How does a binder cover an oily patch that has charges along its rim? This site, on a Caulobacterales RNA 2',3'-cyclic phosphodiesterase, posed that problem with a helix and neighbouring strands that mixed hydrophobic, acidic and basic side chains. Every structure and outcome here was computed, not measured.

The target: MSLFPELDVPPSDRLFFGIFPPSPVAEAIAGRARDLKGGLGLSGAPLTPDRFHVTLHHIGDYAGLPRGIVAQALEAGEAASSAAPFEATFDQAASFNNRGNNPFVLQGGEGLAELHAFQKALGLAMAHAGLGKQVARQFNPHVTLLYDRALAPETPTAPVSWTVSEFVLIHSLLGQTRHVVLGRWPLKG

The starting nanobody, numbered sequentially along its chain: QVQLVESGGGLVQAGDSLTLSCAASGRTSSIDVSGWFRQHPGKEREFVASIMKIFSITYYADSVKGRFTISRDDVKNMVYLQMNSLKPEDTAVYYCAAAPIYSGRRAPESYDYWGQGTQVTVSS

This is the structural model for those sequences.
Amino acid sequence: MSLFPELDVPPSDRLFFGIFPPSPVAEAIAGRARDLKGGLGLSGAPLTPDRFHVTLHHIGDYAGLPRGIVAQALEAGEAASSAAPFEATFDQAASFNNRGNNPFVLQGGEGLAELHAFQKALGLAMAHAGLGKQVARQFNPHVTLLYDRALAPETPTAPVSWTVSEFVLIHSLLGQTRHVVLGRWPLKG
Amino acid sequence: QVQLVESGGGLVQAGDSLTLSCAASGRTSSIDVSGWFRQHPGKEREFVASIMKIFSITYYADSVKGRFTISRDDVKNMVYLQMNSLKPEDTAVYYCAAAPIYSGRRAPESYDYWGQGTQVTVSS
Repeated sequence: MSLFPELDVPPSDRLFFGIFPPSPVAEAIAGRARDLKGGLGLSGAPLTPDRFHVTLHHIGDYAGLPRGIVAQALEAGEAASSAAPFEATFDQAASFNNRGNNPFVLQGGEGLAELHAFQKALGLAMAHAGLGKQVARQFNPHVTLLYDRALAPETPTAPVSWTVSEFVLIHSLLGQTRHVVLGRWPLKG
Repeated sequence: QVQLVESGGGLVQAGDSLTLSCAASGRTSSIDVSGWFRQHPGKEREFVASIMKIFSITYYADSVKGRFTISRDDVKNMVYLQMNSLKPEDTAVYYCAAAPIYSGRRAPESYDYWGQGTQVTVSS
């Protein structure tokens, strides 16, 4: 199937809704990632603070962003922006098994209840805007700290918290380690 | 820094058409969204229309849908508002606005740069 390069062009453009910790919290997460890496004997390099985020909905990977999908995502973001700010707390680290390229992540429990509610509300806004097929079927909120060949066990960690006061629509340029913000909505209440 | 200058306002009769222009200068390559707002005497600025750089996606206030058209010309660094079927209630000072990141279409707080305004008066 690679005989037709135009038809086989790998996706270079990822579109997703997400939340990003404020700079001081992102720096605290970076410190936590270094400590956990050392304590658990992991080899992977921690992500830089500007890369830490929680993906709410992965809309898709494309060879060039589709105009219609972008327009629908912007409409969904606008509709969901009426939600109130809320707290998010992460208090556990764990690996996701991905065949030797394993994300090591922060996770949470009850301190993420409002994040779950917001993600569901955003999913409803997406469905109303025509993105029902792109709504995440499962939501396991996490912050990826690093990738490693090893798997680490579930490990409690001191809580990391912040007030989620905005969310963003991101165009990620795959392979370029670059996020472009297409929309940023303050949560108003 | 971006500077915005509106032009094309004036006095017209109900039912007439008018084209407003907004010239942008400075670091215009950073602008992701441009828009038009209007301000009636004694009232706050209200949203009229906006256009995004990405795909030229447009939004309109309900009161102007089907009558007004926003457009952009990146070569000239211009944003236009074509106003057709004008009504006396369209009388206002019209402001061009722009922002580096889209954060909503309706709130003036979502826009970083503003022109000085141009008066449009529609007589009955």

In CDR2, the binder's M52, I54, F55 and I57 covered a patch including target L65, V70, A71, L74 and L182. In CDR3, I101 lay against target V181 and R184, while Y102 and R105 met target E78. Each step began from the parent sequence, the best design so far.

## Step 1: G104R and R105Y

This CDR3 variant showed improved predicted binding. G104 had only grazed the target, whereas arginine lay against target E78 and K188 and hydrogen-bonded to S81 and the P186 backbone. Y105 kept contact with E78 and added a backbone hydrogen bond. The new bonds plausibly outweighed having R104 near the positive K188, and both substitutions entered the parent sequence.

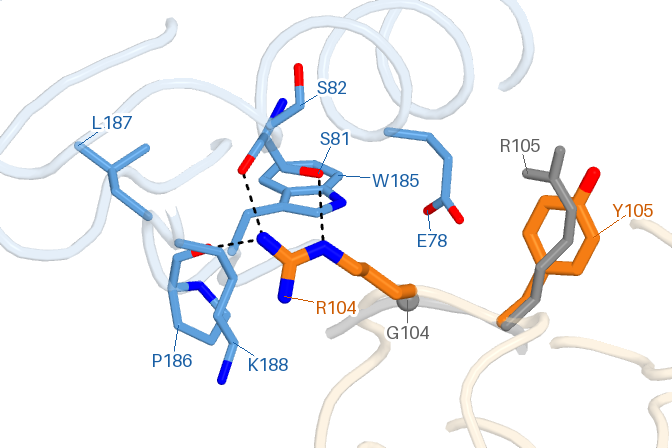
G104R and R105Y near target E78, S81 and K188, with old side chains gray, new ones orange and target residues blue. Throughout, dashed lines are the polar contacts of just the one model drawn; the text follows the consensus of the predictions, so the two can differ.

## Step 2: D32K and I57Y

With these in place, predicted binding fell sharply. D32, in CDR1, had brushed target V181, and I57 had rested on A71. The variant could not be placed reliably, so charge reversal and added bulk both remained suspects.

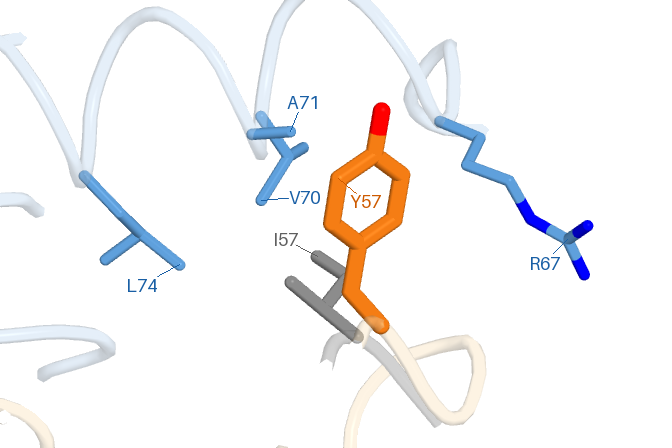
I57Y beside target R67, V70, A71 and L74.

## Step 3: R104S and Y105R

This pair was expected to loosen the binder's hold. R105 formed salt bridges with target E75 and E78, but S104 only touched E78, losing arginine's hydrogen bonds. Apparently the bridges could not replace that longer reach.

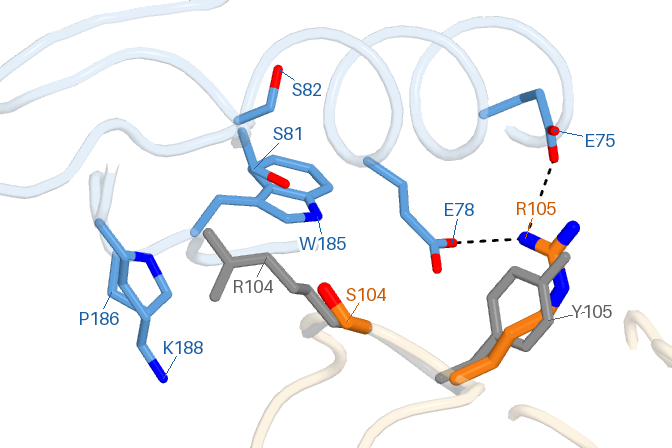
R104S and Y105R near target E75, E78 and S81.

## Step 4: F55E, I101Q and R104Q

These were likely a major setback, leaving no dependable model of the complex. F55 had covered target L65 through V70, and I101 had lain along V181 to R184. Making both polar probably suited those surfaces poorly, although R104 was lost too.

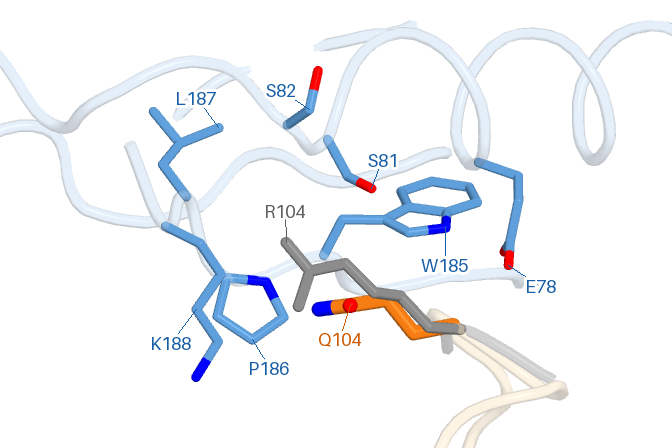
R104Q near target E78, S81 and K188, with the variant laid onto the parent's pose.

## Step 5: F55W and R104M

This variant showed greatly reduced predicted binding, and its position was uncertain. Tryptophan may have crowded the space by target V70, and methionine could not supply arginine's side-chain hydrogen bonds.

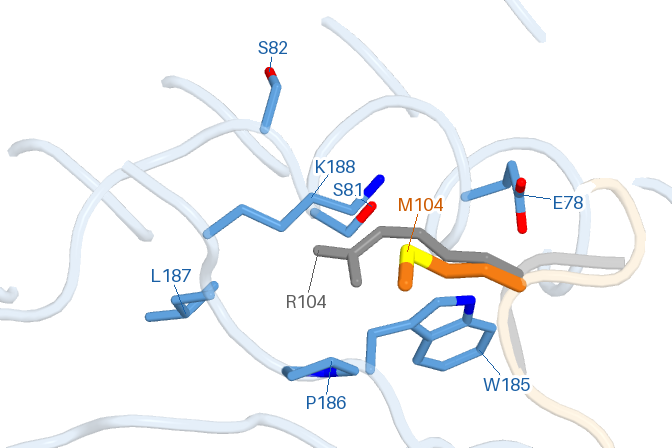
R104M near target E78, S81 and P186.

## Step 6: F55Y, I101D and R104S

With these three, predicted binding dropped steeply, again without a trustworthy arrangement. They added a hydroxyl to the ring by target L65, put a charge where I101 had met V181, and shortened residue 104. Any of them could have been responsible.

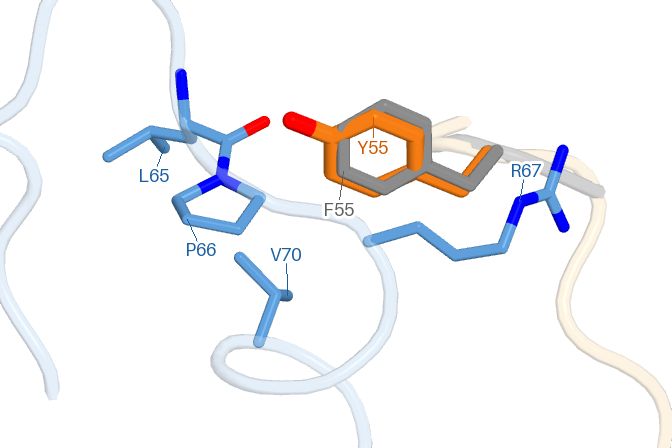
F55Y near target L65, P66, R67 and V70, with the variant laid onto the parent's pose.

## Step 7: Y59A, Y105L and R106K

The modelled hold loosened with this trio. Position 59, in CDR2, lost its faint touch on target L74, while L105 and K106 met E78 much as before. The binder's R104 slipped off E78, perhaps an indirect cost of changing its neighbours.

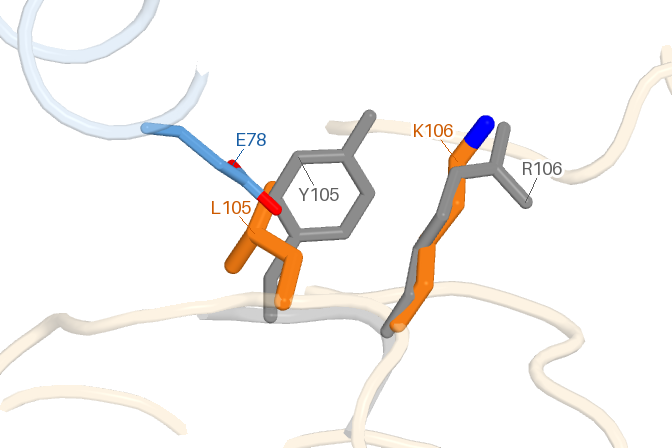
Y105L and R106K beside target E78.

## Step 8: I54R, P100V and Y105R

This combination was likely an improvement. R105 made a salt bridge with target E78, this time with R104 retained. R54 lay on target L182 as isoleucine had, and residue 100 still made no lasting contact. The binder's F55 traded target P66 for L182, and S103 gained a backbone bond to W185, though Y102 lost its bond to E78. No substitution could claim sole credit, and all three joined the parent sequence.

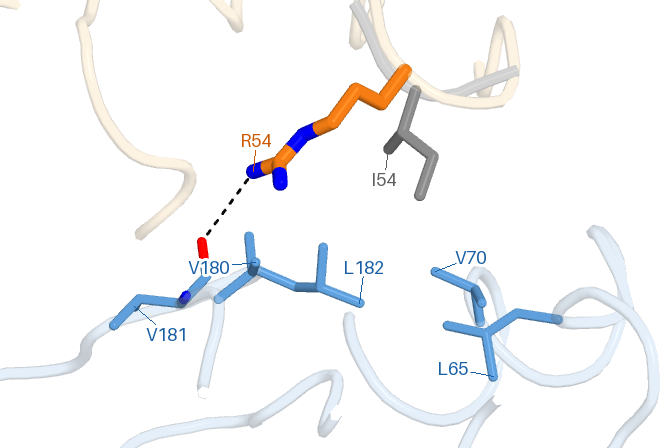
I54R near target V70, V181 and L182.

## Step 9: Y59G and I101V

This variant showed essentially unchanged predicted binding. Valine covered target G183 and R184 as isoleucine had, while glycine gave up Y59's hydrogen bond to the A71 backbone. Both seemed tolerable, but the parent sequence stayed.

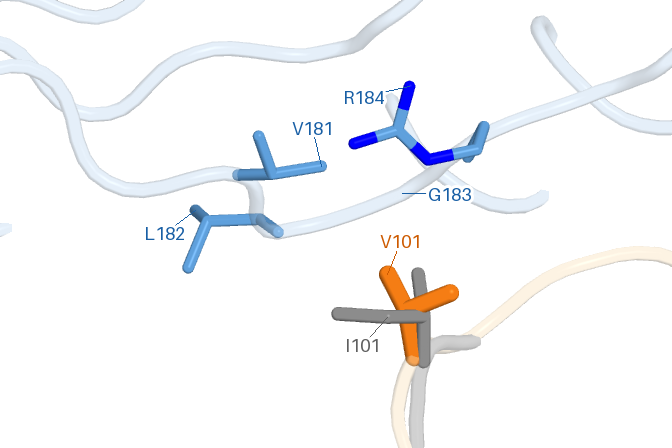
I101V against target V181 through R184.

## Step 10: I57D and R104Q

With these in place, predicted binding plunged, and no convincing complex emerged. Aspartate put a charge where I57 had covered target V70 and A71, and glutamine lacked the length and charge R104 had offered near E78.

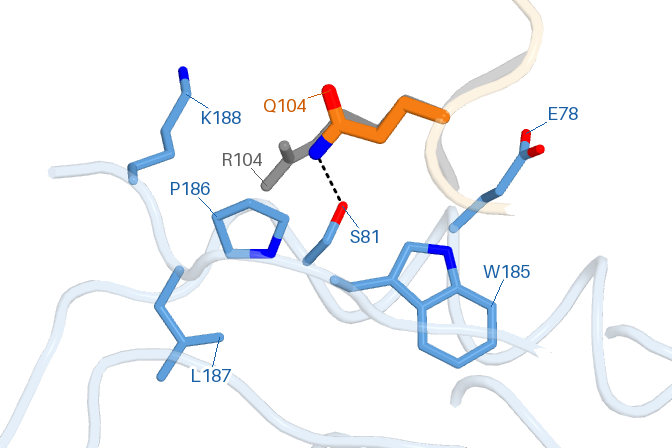
R104Q near target E78, S81 and K188.

## Step 11: Y102R and R105K

The binder's hold was expected to stay about level. Both new side chains formed salt bridges with target E75 and E78. R102 kept the backbone pairing with target R184 and contact with L74, but lost W185. Charge pairing perhaps offset the lost aromatic contact; neither substitution was kept.

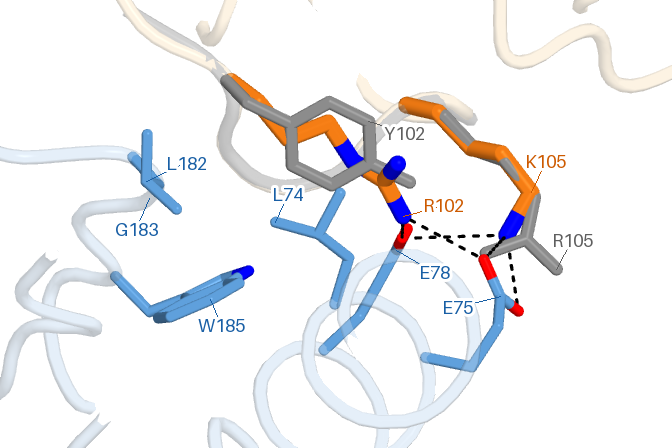
Y102R and R105K near target L74, E75, E78 and W185.

## Step 12: F55I and I57D

This CDR2 pair was likely a severe setback. I55 kept the backbone bond to target R67 but no longer reached L65 or L182. D57 left V70 and scarcely met A71. The hydrophobic patch thus lost cover from both positions, a plausible cause.

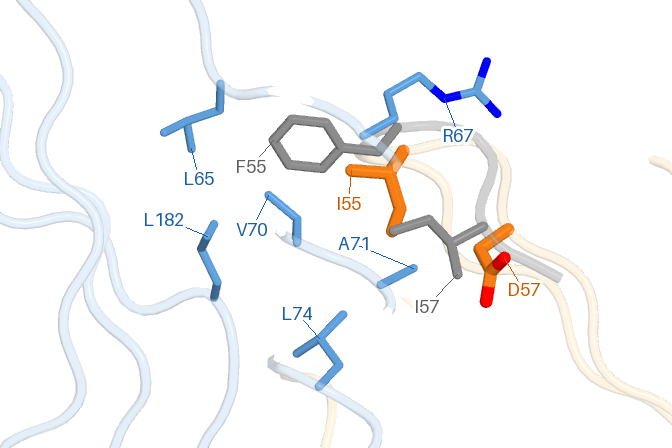
F55I and I57D near target L65, V70, A71 and L182.

## Step 13: I57L and I101V

This variant showed improved predicted binding. L57 kept target A71 and exchanged V70 for R67, V101 added V181 to its contacts, and the binder's Y102 regained its bond to E78. I101V had brought no gain alongside Y59G, which hinted at leucine's contribution without isolating it. Both entered the parent sequence.

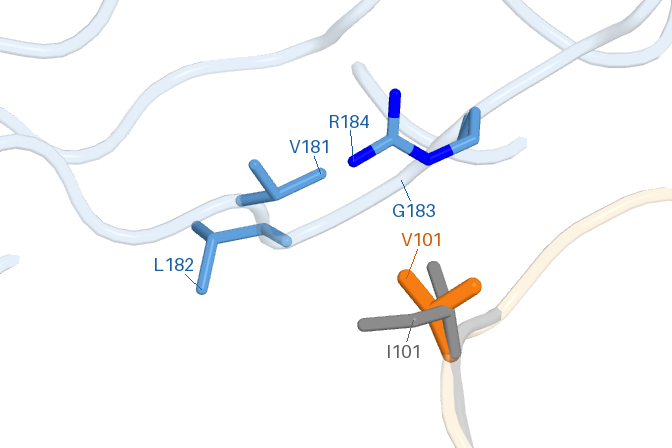
I101V against target V181, G183 and R184.

## Step 14: L57F and R104E

With these two, predicted binding fell heavily. F57 spread onto target V70 and L74, and E104 formed a salt bridge with K188. However, residue 104 lost E78 and its bonds to the target's backbone, and the binder's S56 and S103 lost backbone bonds to R67 and W185. The attractive new contacts apparently could not repay those losses.

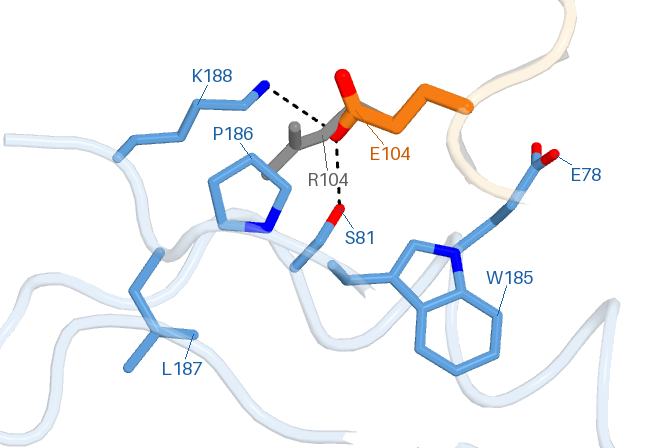
R104E near target E78, S81 and K188.

## Step 15: R54Y and V101L

This pair was expected to loosen the hold greatly. Y54 added target V70 to its L182 contact, while L101 lost G183. The binder's F55 left L182, and S103 lost its backbone bond to W185. The new shapes may have disturbed both loops, though these modest shifts did not fully explain so large a drop.

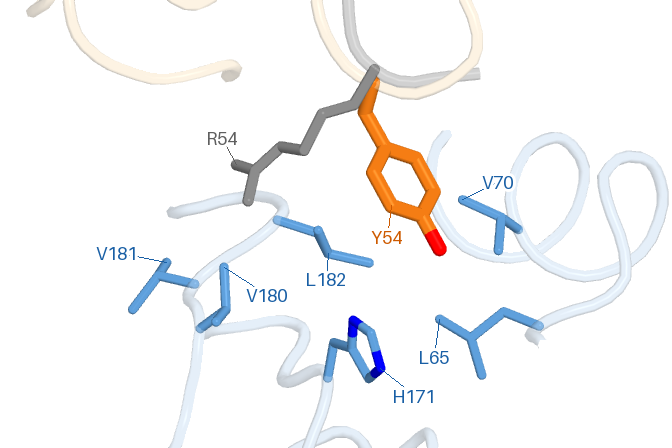
R54Y near target V70, V181 and L182.

## What the predictions favored

The best design came from step 13 and was predicted to bind far better than the start, with a confidently modelled interface. It carried I54R, I57L, P100V, I101V and G104R, with R105 restored.

Its sequence: QVQLVESGGGLVQAGDSLTLSCAASGRTSSIDVSGWFRQHPGKEREFVASIMKRFSLTYYADSVKGRFTISRDDVKNMVYLQMNSLKPEDTAVYYCAAAVVYSRRRAPESYDYWGQGTQVTVSS

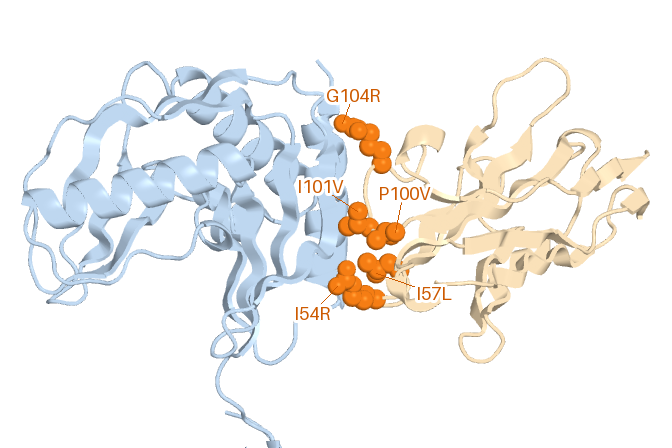
The final complex, with the target pale blue, the binder pale orange and side chains differing from the start as orange spheres.

Because substitutions always came in groups, these preferences were inferences. On the hydrophobic patch, the predictions favored phenylalanine at binder position 55, spanning target L65, V70 and L182, and leucine or isoleucine at 57, over A71. Binder M52 covered target L74, and arginine suited position 54, against L182.

Along the target's strand, they favored valine or isoleucine at 101, with binder residues 102 and 103 bonding to the backbone of R184 and W185. At the rim, they favored arginine at 104, reaching target S81 and P186, and a positive side chain at 105 facing E75 and E78. Binder E109 paired with target K188.

The changes to avoid were those found only in variants predicted to bind worse: replacing F55 or R104, putting an acid or an aromatic ring at 57, and making 101 polar. A new salt bridge did not rescue any variant that gave up R104.